Minibinder design against a low molecular weight protein arginine phosphatase

A histidine in a surface loop was the landmark of the site studied here, on the low molecular weight protein arginine phosphatase of Halalkalibacter oceani. The starting design, a helical minibinder of 74 residues, laid its second helix across that loop. All structures and outcomes below were computed rather than measured, so every effect on binding is a prediction.

Target sequence: MDEQELIALSKKKILFVCTGNTCRSPMAEALLRSRAADVEVKSAGIHALPSMPASDGTRAILEEKAIAPDHTSQAVSADLLTWADLVLTMTRSHKEAIQLLFPETSEHVHTLKEFVDDESEEVDIADPIGGSLEDYRQTAKEIERCLDKLTHKLANL

Starting binder sequence: SMRAQIREYQREIAGLQGRIRDAQRQIARVQNSPDPGSAASQAELSRLYDEIGALQEEIVDADLQILRLRKALQ

In silico complex, binder last:
Amino acid sequence: MDEQELIALSKKKILFVCTGNTCRSPMAEALLRSRAADVEVKSAGIHALPSMPASDGTRAILEEKAIAPDHTSQAVSADLLTWADLVLTMTRSHKEAIQLLFPETSEHVHTLKEFVDDESEEVDIADPIGGSLEDYRQTAKEIERCLDKLTHKLANL
Amino acid sequence: SMRAQIREYQREIAGLQGRIRDAQRQIARVQNSPDPGSAASQAELSRLYDEIGALQEEIVDADLQILRLRKALQ
């Protein structure tokens, strides 16, 4: 391949964001990575504690799908926002918080549902924390529906 | 005043962060106990992780209130 073809095939860099980076955003990261080999994916949390594993529920769901639940939490930073071509938050409140904390590096921040033009009445991805494994399954199904739309949208860029 | 409200939210956030640190210390104690895999230990870890998650959400809410107050002061 020549240099122009390699540039056209450059991986899109996607950052998923939730609050703690242990439930929703690690789930989204792992699920997108398993679906699309041509993207580079990370996740972060607005108030994440460093080096936390994914929650037990998120790990269980990923294991059911034969995806290794290898995750270490990290906080949103200016470096991560600059690294990302696209930042996708789980909720509107996450988007607003990034705009507050990083006003000069937040032009490419959207909620996941907004970016994929999801037609559901719920604009936020539900937080399964404190819930049952079935609550985590429902969150995973919601995320997967959005990721199917996302991969289609990214293929047309 | 709006500035006094901002300071009160900042104090709330500091308190919530302290409670998170306390919960992290409790998690470490359970993880270093003789049988961290026991049903009792796992139930306590689950409770502590849920508590941290709830505290983190309270911090996000307080941060957003500070944003709204600061924009109103412009």

The histidine was target His47, and binder Gln56, Ile59, Val60 and Asp63 gathered around it. To one side, the binder met target loop residues including Leu49, Met52 and Ile129. To the other, it reached a target helix carrying Ser93, Glu96, Ala97 and Leu100. Each candidate was a single swap in the binder, compared with the working design, meaning the best design up to that point.

Candidate 1. Val60Lys was predicted to yield a looser binder of the target. Binder Val60, on the second helix, had rested against target Thr19 and His47 in the middle of the interface. With lysine there, no reliable placement of the binder emerged. The likely difficulty was the charge, since an ammonium group enclosed between two proteins loses contact with water and needs a partner to compensate. Valine was retained.

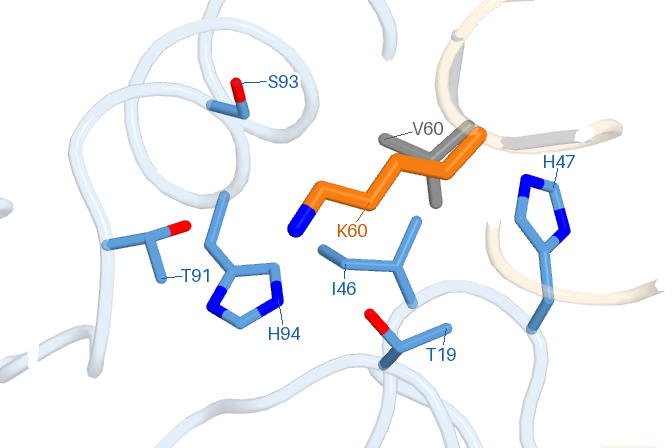
Val60Lys, laid onto the earlier design's pose, near target Thr19, Ile46, His47, Thr91, Ser93 and His94, with the old side chain gray, the new one orange and target residues blue. Here and below, any dashes link polar atoms that lie close in one sampled model; the discussion ignores those that don't recur across predictions.

Candidate 2. Under Asp63Asn, the modelled interaction with the target was disfavoured. Binder Asp63 had formed a hydrogen bond with target His47, whereas the asparagine variant had no dependable bound arrangement. The two side chains are nearly the same size, but asparagine is neutral and replaces an accepting oxygen with a donating amide nitrogen. This suggested that the histidine was better served by a carboxylate, and aspartate stayed.

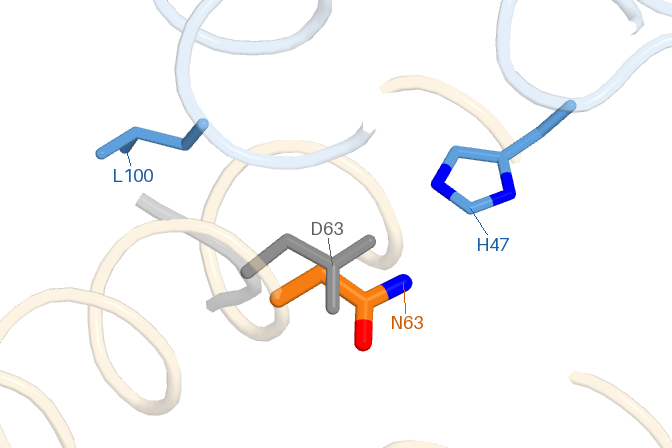
Asp63Asn with target His47 and Leu100.

Candidate 3. Next to the working design, the Gln42His variant was predicted to bind about equally well. Binder Gln42, early in the second helix, only grazed target Asp56, and histidine did the same. One polar side chain could apparently stand in for another at this fringe of the interface. The swap was not adopted.

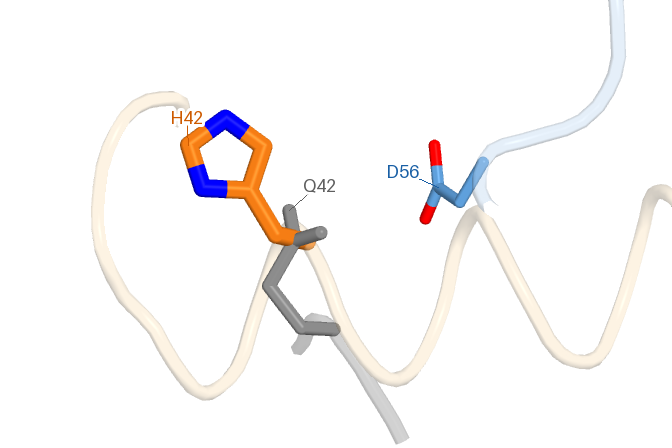
Gln42His beside target Asp56.

Candidate 4. Given Leu64Ile, computed binding stayed roughly level. Binder Leu64 had lain against Ser93, Glu96 and Ala97 on the target helix. Isoleucine, which has the same volume but branches closer to the backbone, kept only the contact with Ser93. The lost contacts therefore seemed to matter little, at least with a similar hydrophobic residue in place. Leucine remained.

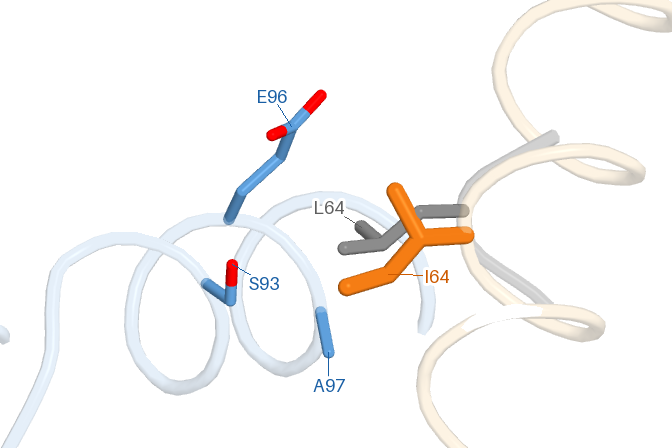
Leu64Ile with target Ser93, Glu96 and Ala97.

Candidate 5. Gln5Arg yielded a binder predicted to be about equivalent to the working design. Binder position 5 sat near the start of the first helix, where neither glutamine nor arginine made lasting contact with the target. The added positive charge was presumably too remote to matter, and the swap was set aside.

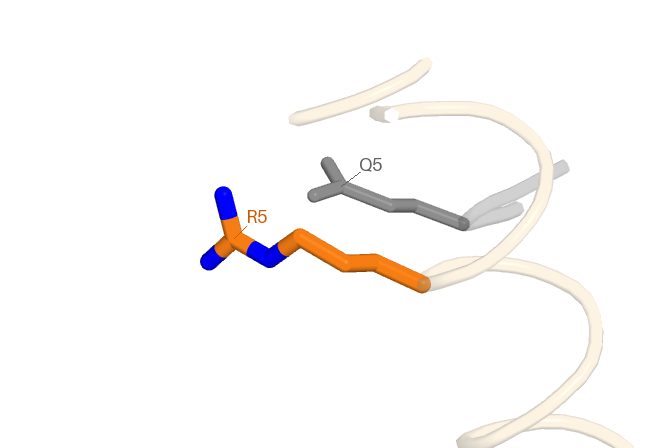
Gln5Arg, with no target residue near enough to be drawn.

Candidate 6. With Glu57Tyr, interaction with the target was predicted to be less favourable. Binder Glu57 had leaned on target Thr19, hydrogen-bonded to it and formed a salt bridge with target Arg24, although it also lay near the like charge of target Asp127. The tyrosine variant could not be placed with confidence. A neutral ring would relieve that repulsion but forfeit the salt bridge, and the result suggested that the acid's partnerships outweighed its drawback. Glutamate was kept.

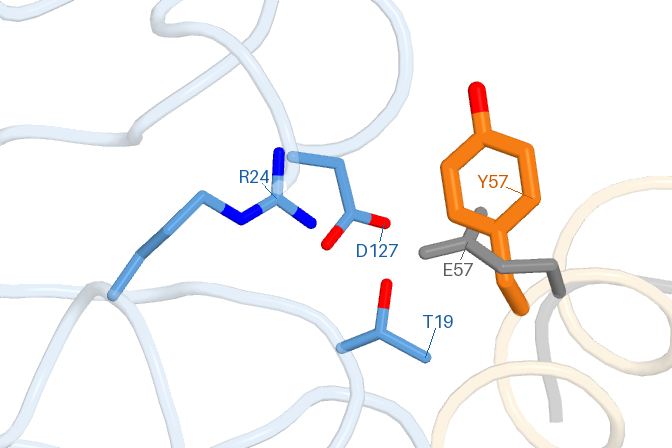
Glu57Tyr among target Thr19, Arg24 and Asp127.

Candidate 7. The Leu67Val variant was predicted to bind the target worse than the working design did. Binder Leu67, toward the end of the second helix, had made a hydrophobic contact with target Leu100. The modelled complex became uncertain with valine. Although still nonpolar, valine is shorter and less comfortable in a helix, and either property could have weakened this end of the interface. The swap was dropped.

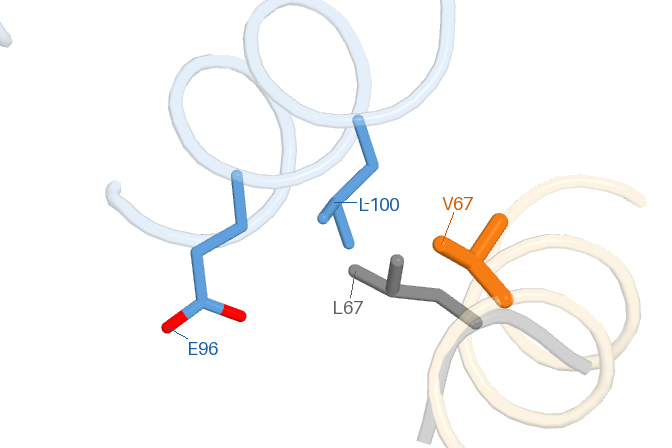
Leu67Val near target Glu96 and Leu100.

Candidate 8. Given Leu67Ser, predicted binding dropped. The contact between binder Leu67 and target Leu100 again gave way to a complex with no trustworthy arrangement. Serine is small and polar, and offers a neighbouring leucine little nonpolar surface. Taken with the valine result, this pointed to a need for both reach and hydrophobicity, so leucine stayed.

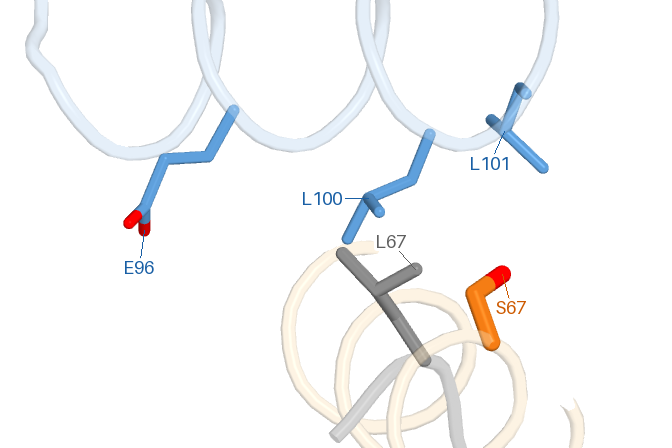
Leu67Ser near target Glu96, Leu100 and Leu101.

Candidate 9. Tyr49Arg was predicted to yield a tighter binder. Binder Tyr49, on the second helix, had rested against target Met52. Arginine preserved that contact and extended it to target Pro53. No salt bridge appeared, so the benefit plausibly came from the long, flexible side chain lying along the loop while its charged tip stayed in water. Arg49 became part of the working design.

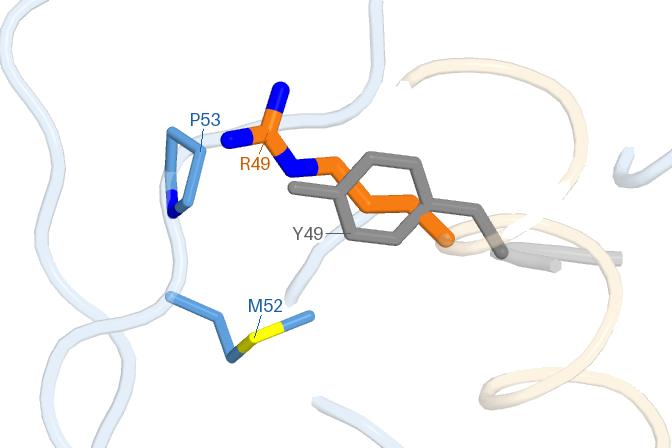
Tyr49Arg against target Met52 and Pro53.

Candidate 10. Under Glu57His, the modelled interaction was strongly disfavoured. Binder Glu57 had still been hydrogen-bonded to target Thr19 and paired with target Arg24, and the histidine variant found no convincing position on the target. Histidine can form hydrogen bonds but, like tyrosine, has no negative charge to offer the arginine. Both results argued for the carboxylate, which was retained. This comparison used a newer working design, so it did not directly rank histidine against tyrosine.

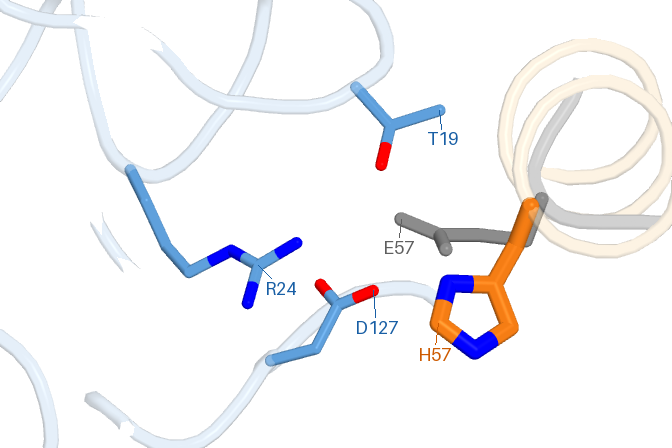
Glu57His among target Thr19, Arg24 and Asp127.

Candidate 11. Next to the working design, the Ser46Tyr variant was predicted to bind far worse. By this stage, binder Ser46 on the second helix formed a hydrogen bond with target Asp56. With tyrosine, the binder's placement was unreliable. Both residues carry a hydroxyl, but tyrosine holds it much farther out on a bulky ring, which probably spoiled the bond and may have crowded the target surface. Serine stayed.

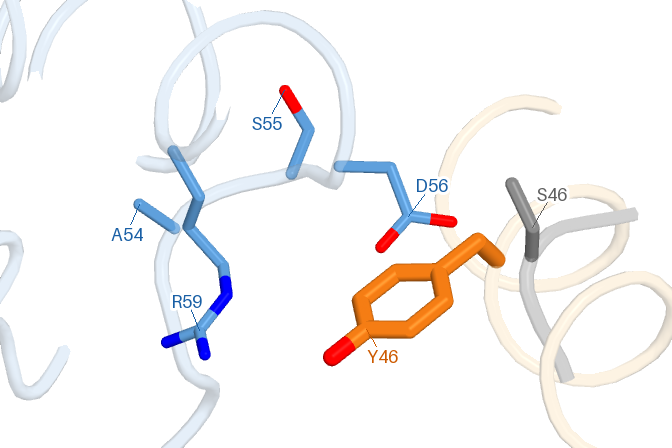
Ser46Tyr near target Ala54, Ser55, Asp56 and Arg59.

Candidate 12. Given Gln56Ser, computed binding fell sharply. Binder Gln56 had made a hydrogen bond to the backbone of target His47, and the serine variant gave no well-defined complex. A backbone partner has little freedom to move toward a shorter side chain, so serine was probably unable to span the gap. Glutamine was kept.

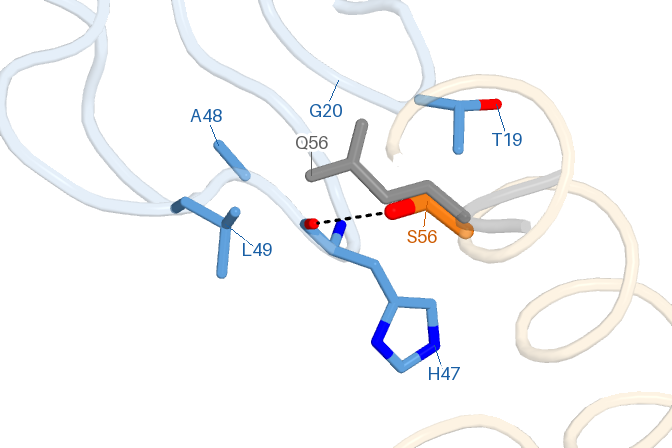
Gln56Ser near target Thr19, Gly20, His47, Ala48 and Leu49.

Candidate 13. Ile66Val yielded a binder expected to hold the target more tightly. Binder position 66 lay on the second helix, and neither isoleucine nor valine touched the target consistently. The contacts did not explain the gain. Removing a methyl group may have altered how the binder's own helices fitted together, but that was conjecture. Val66 was carried forward alongside Arg49.

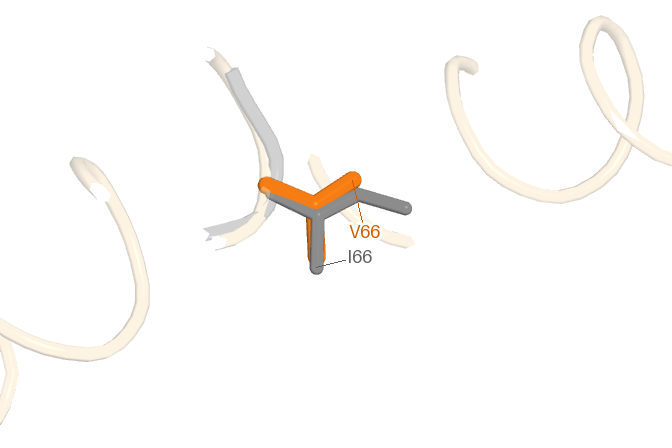
Ile66Val, with no target residue within drawing range.

Candidate 14. With Ile52Leu, interaction with the target was predicted to be much less favourable. Binder Ile52, on the second helix, had sat against target Leu49, which also met Ile20 and Gln24 from the binder's first helix. The leucine variant could not be positioned reliably. Because the swap preserved size and hydrophobicity, branching was the likely issue. The same pair of residues had been interchangeable at binder position 64, but the fit here seemed more exacting, and isoleucine remained.

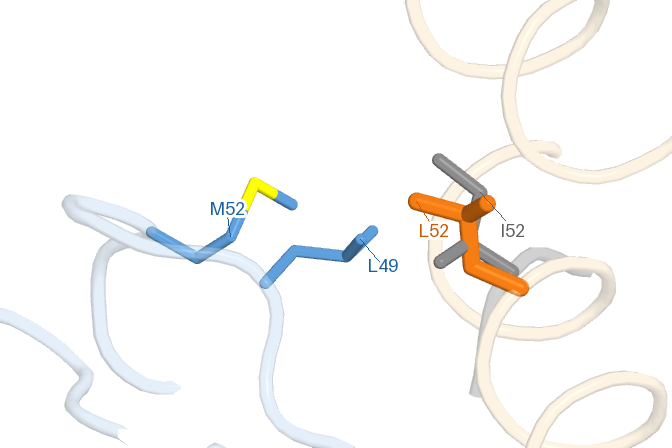
Ile52Leu with target Leu49 and Met52.

Candidate 15. The Ala54Phe variant was predicted to bind the target better than the working design did. Binder Ala54, midway along the second helix, had only brushed target Ile129. Phenylalanine settled against both Ile129 and Gly130. Glycine has no side chain and leaves its backbone open to a flat ring, while isoleucine offers a nonpolar partner, so the gain probably came from covering surface that alanine could not reach. Phe54 joined the working design.

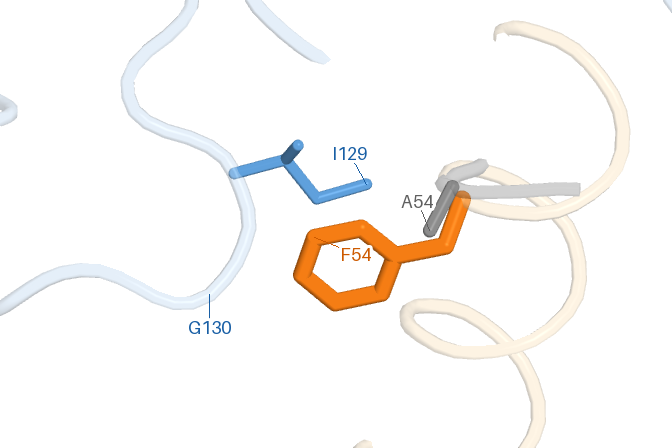
Ala54Phe against target Ile129 and Gly130.

Candidate 16. Given Gln24Asp, predicted binding declined. Binder Gln24, on the first helix, had touched target Leu49, and aspartate still did. Elsewhere, binder Gln56 came to rest against target His47, while binder Lys71 lost its contact with target Leu100, hinting at a small shift of the whole binder. A short, charged side chain is a poor neighbour for leucine and a weaker helix former than glutamine, and either could have contributed. The swap was discarded.

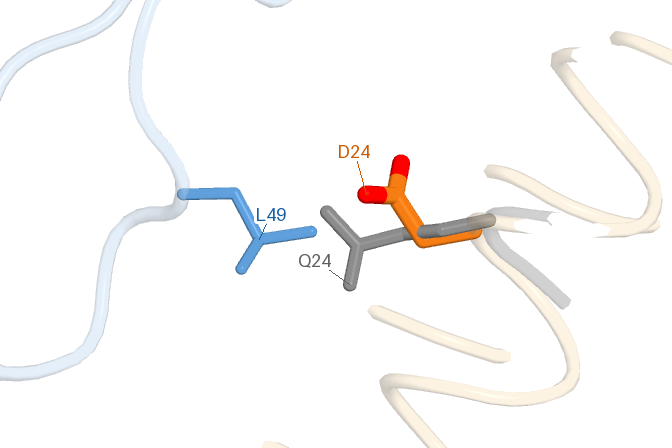
Gln24Asp beside target Leu49.

Candidate 17. Leu67Val, applied this time to the design carrying Arg49, Phe54 and Val66, was predicted to yield a much looser binder. Binder Leu67 now reached both Leu100 and Leu101 of the target, whereas valine reached only Leu100. Binder Lys71 also lost its contact with target Leu100, and binder Gln56 gained one against target His47. The pattern supported the earlier inference that this position needed leucine's length, and Leu67 was kept.

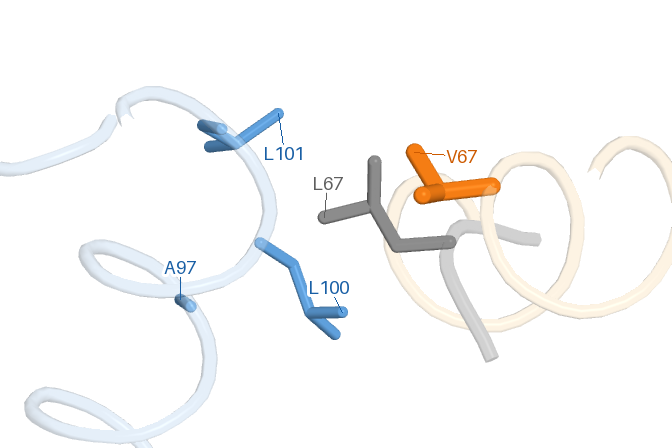
Leu67Val with target Ala97, Leu100 and Leu101.

Candidate 18. Under Val60Phe, the modelled interaction with the target was strongly favoured. In the working design, binder Val60 touched target Thr19, Ile46 and His47. Phenylalanine kept these neighbours and also reached target Ser93, His94 and Ala97, while binder Leu67 picked up a contact with Ala97 too. The ring appeared to fill a space between the target's loops and helix that valine had left partly empty. This also suggested that lysine had suffered from its charge rather than its size. Phe60 was adopted.

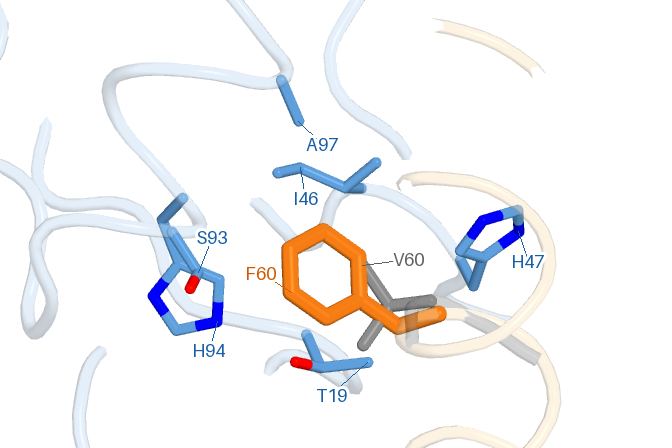
Val60Phe among target Thr19, Ile46, His47, Ser93, His94 and Ala97.

The best design overall carried Tyr49Arg/Ala54Phe/Val60Phe/Ile66Val. It was predicted to bind far better than the starting design, and its interface was modelled with confidence.

Final binder sequence: SMRAQIREYQREIAGLQGRIRDAQRQIARVQNSPDPGSAASQAELSRLRDEIGFLQEEIFDADLQVLRLRKALQ

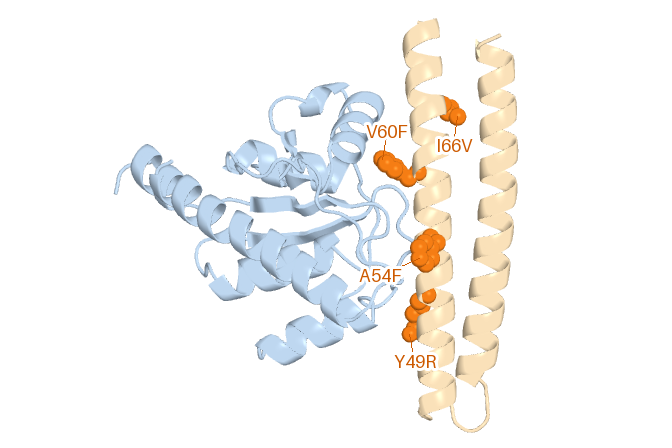
The whole final complex, with the target pale blue, the binder pale orange and the side chains that differ from the start shown as orange spheres.

For this target, the predictions favoured a helix that combined well-fitted nonpolar side chains with specific polar anchors. At the centre, they preferred a large aromatic residue at binder position 60, between target His47 and His94. A second ring at binder position 54 covered target Ile129 and Gly130. On the flanks, the preferred binder residues were isoleucine at 52 against target Leu49, a long arginine at 49 along target Met52 and Pro53, and leucine at 67 against target Leu100 and Leu101.

The favoured anchors were binder Glu57 for target Arg24 and Thr19, binder Asp63 for target His47, binder Gln56 for that histidine's backbone, and the small binder Ser46 for target Asp56. Binder positions 5, 42 and 64 tolerated the swaps tried, and Val66 helped for no evident reason. On the binder, the predictions argued against charge at position 60, removing the acid at 57 or 63, shortening 56 or 67, adding bulk at 46, changing the branching at 52, and placing aspartate at 24.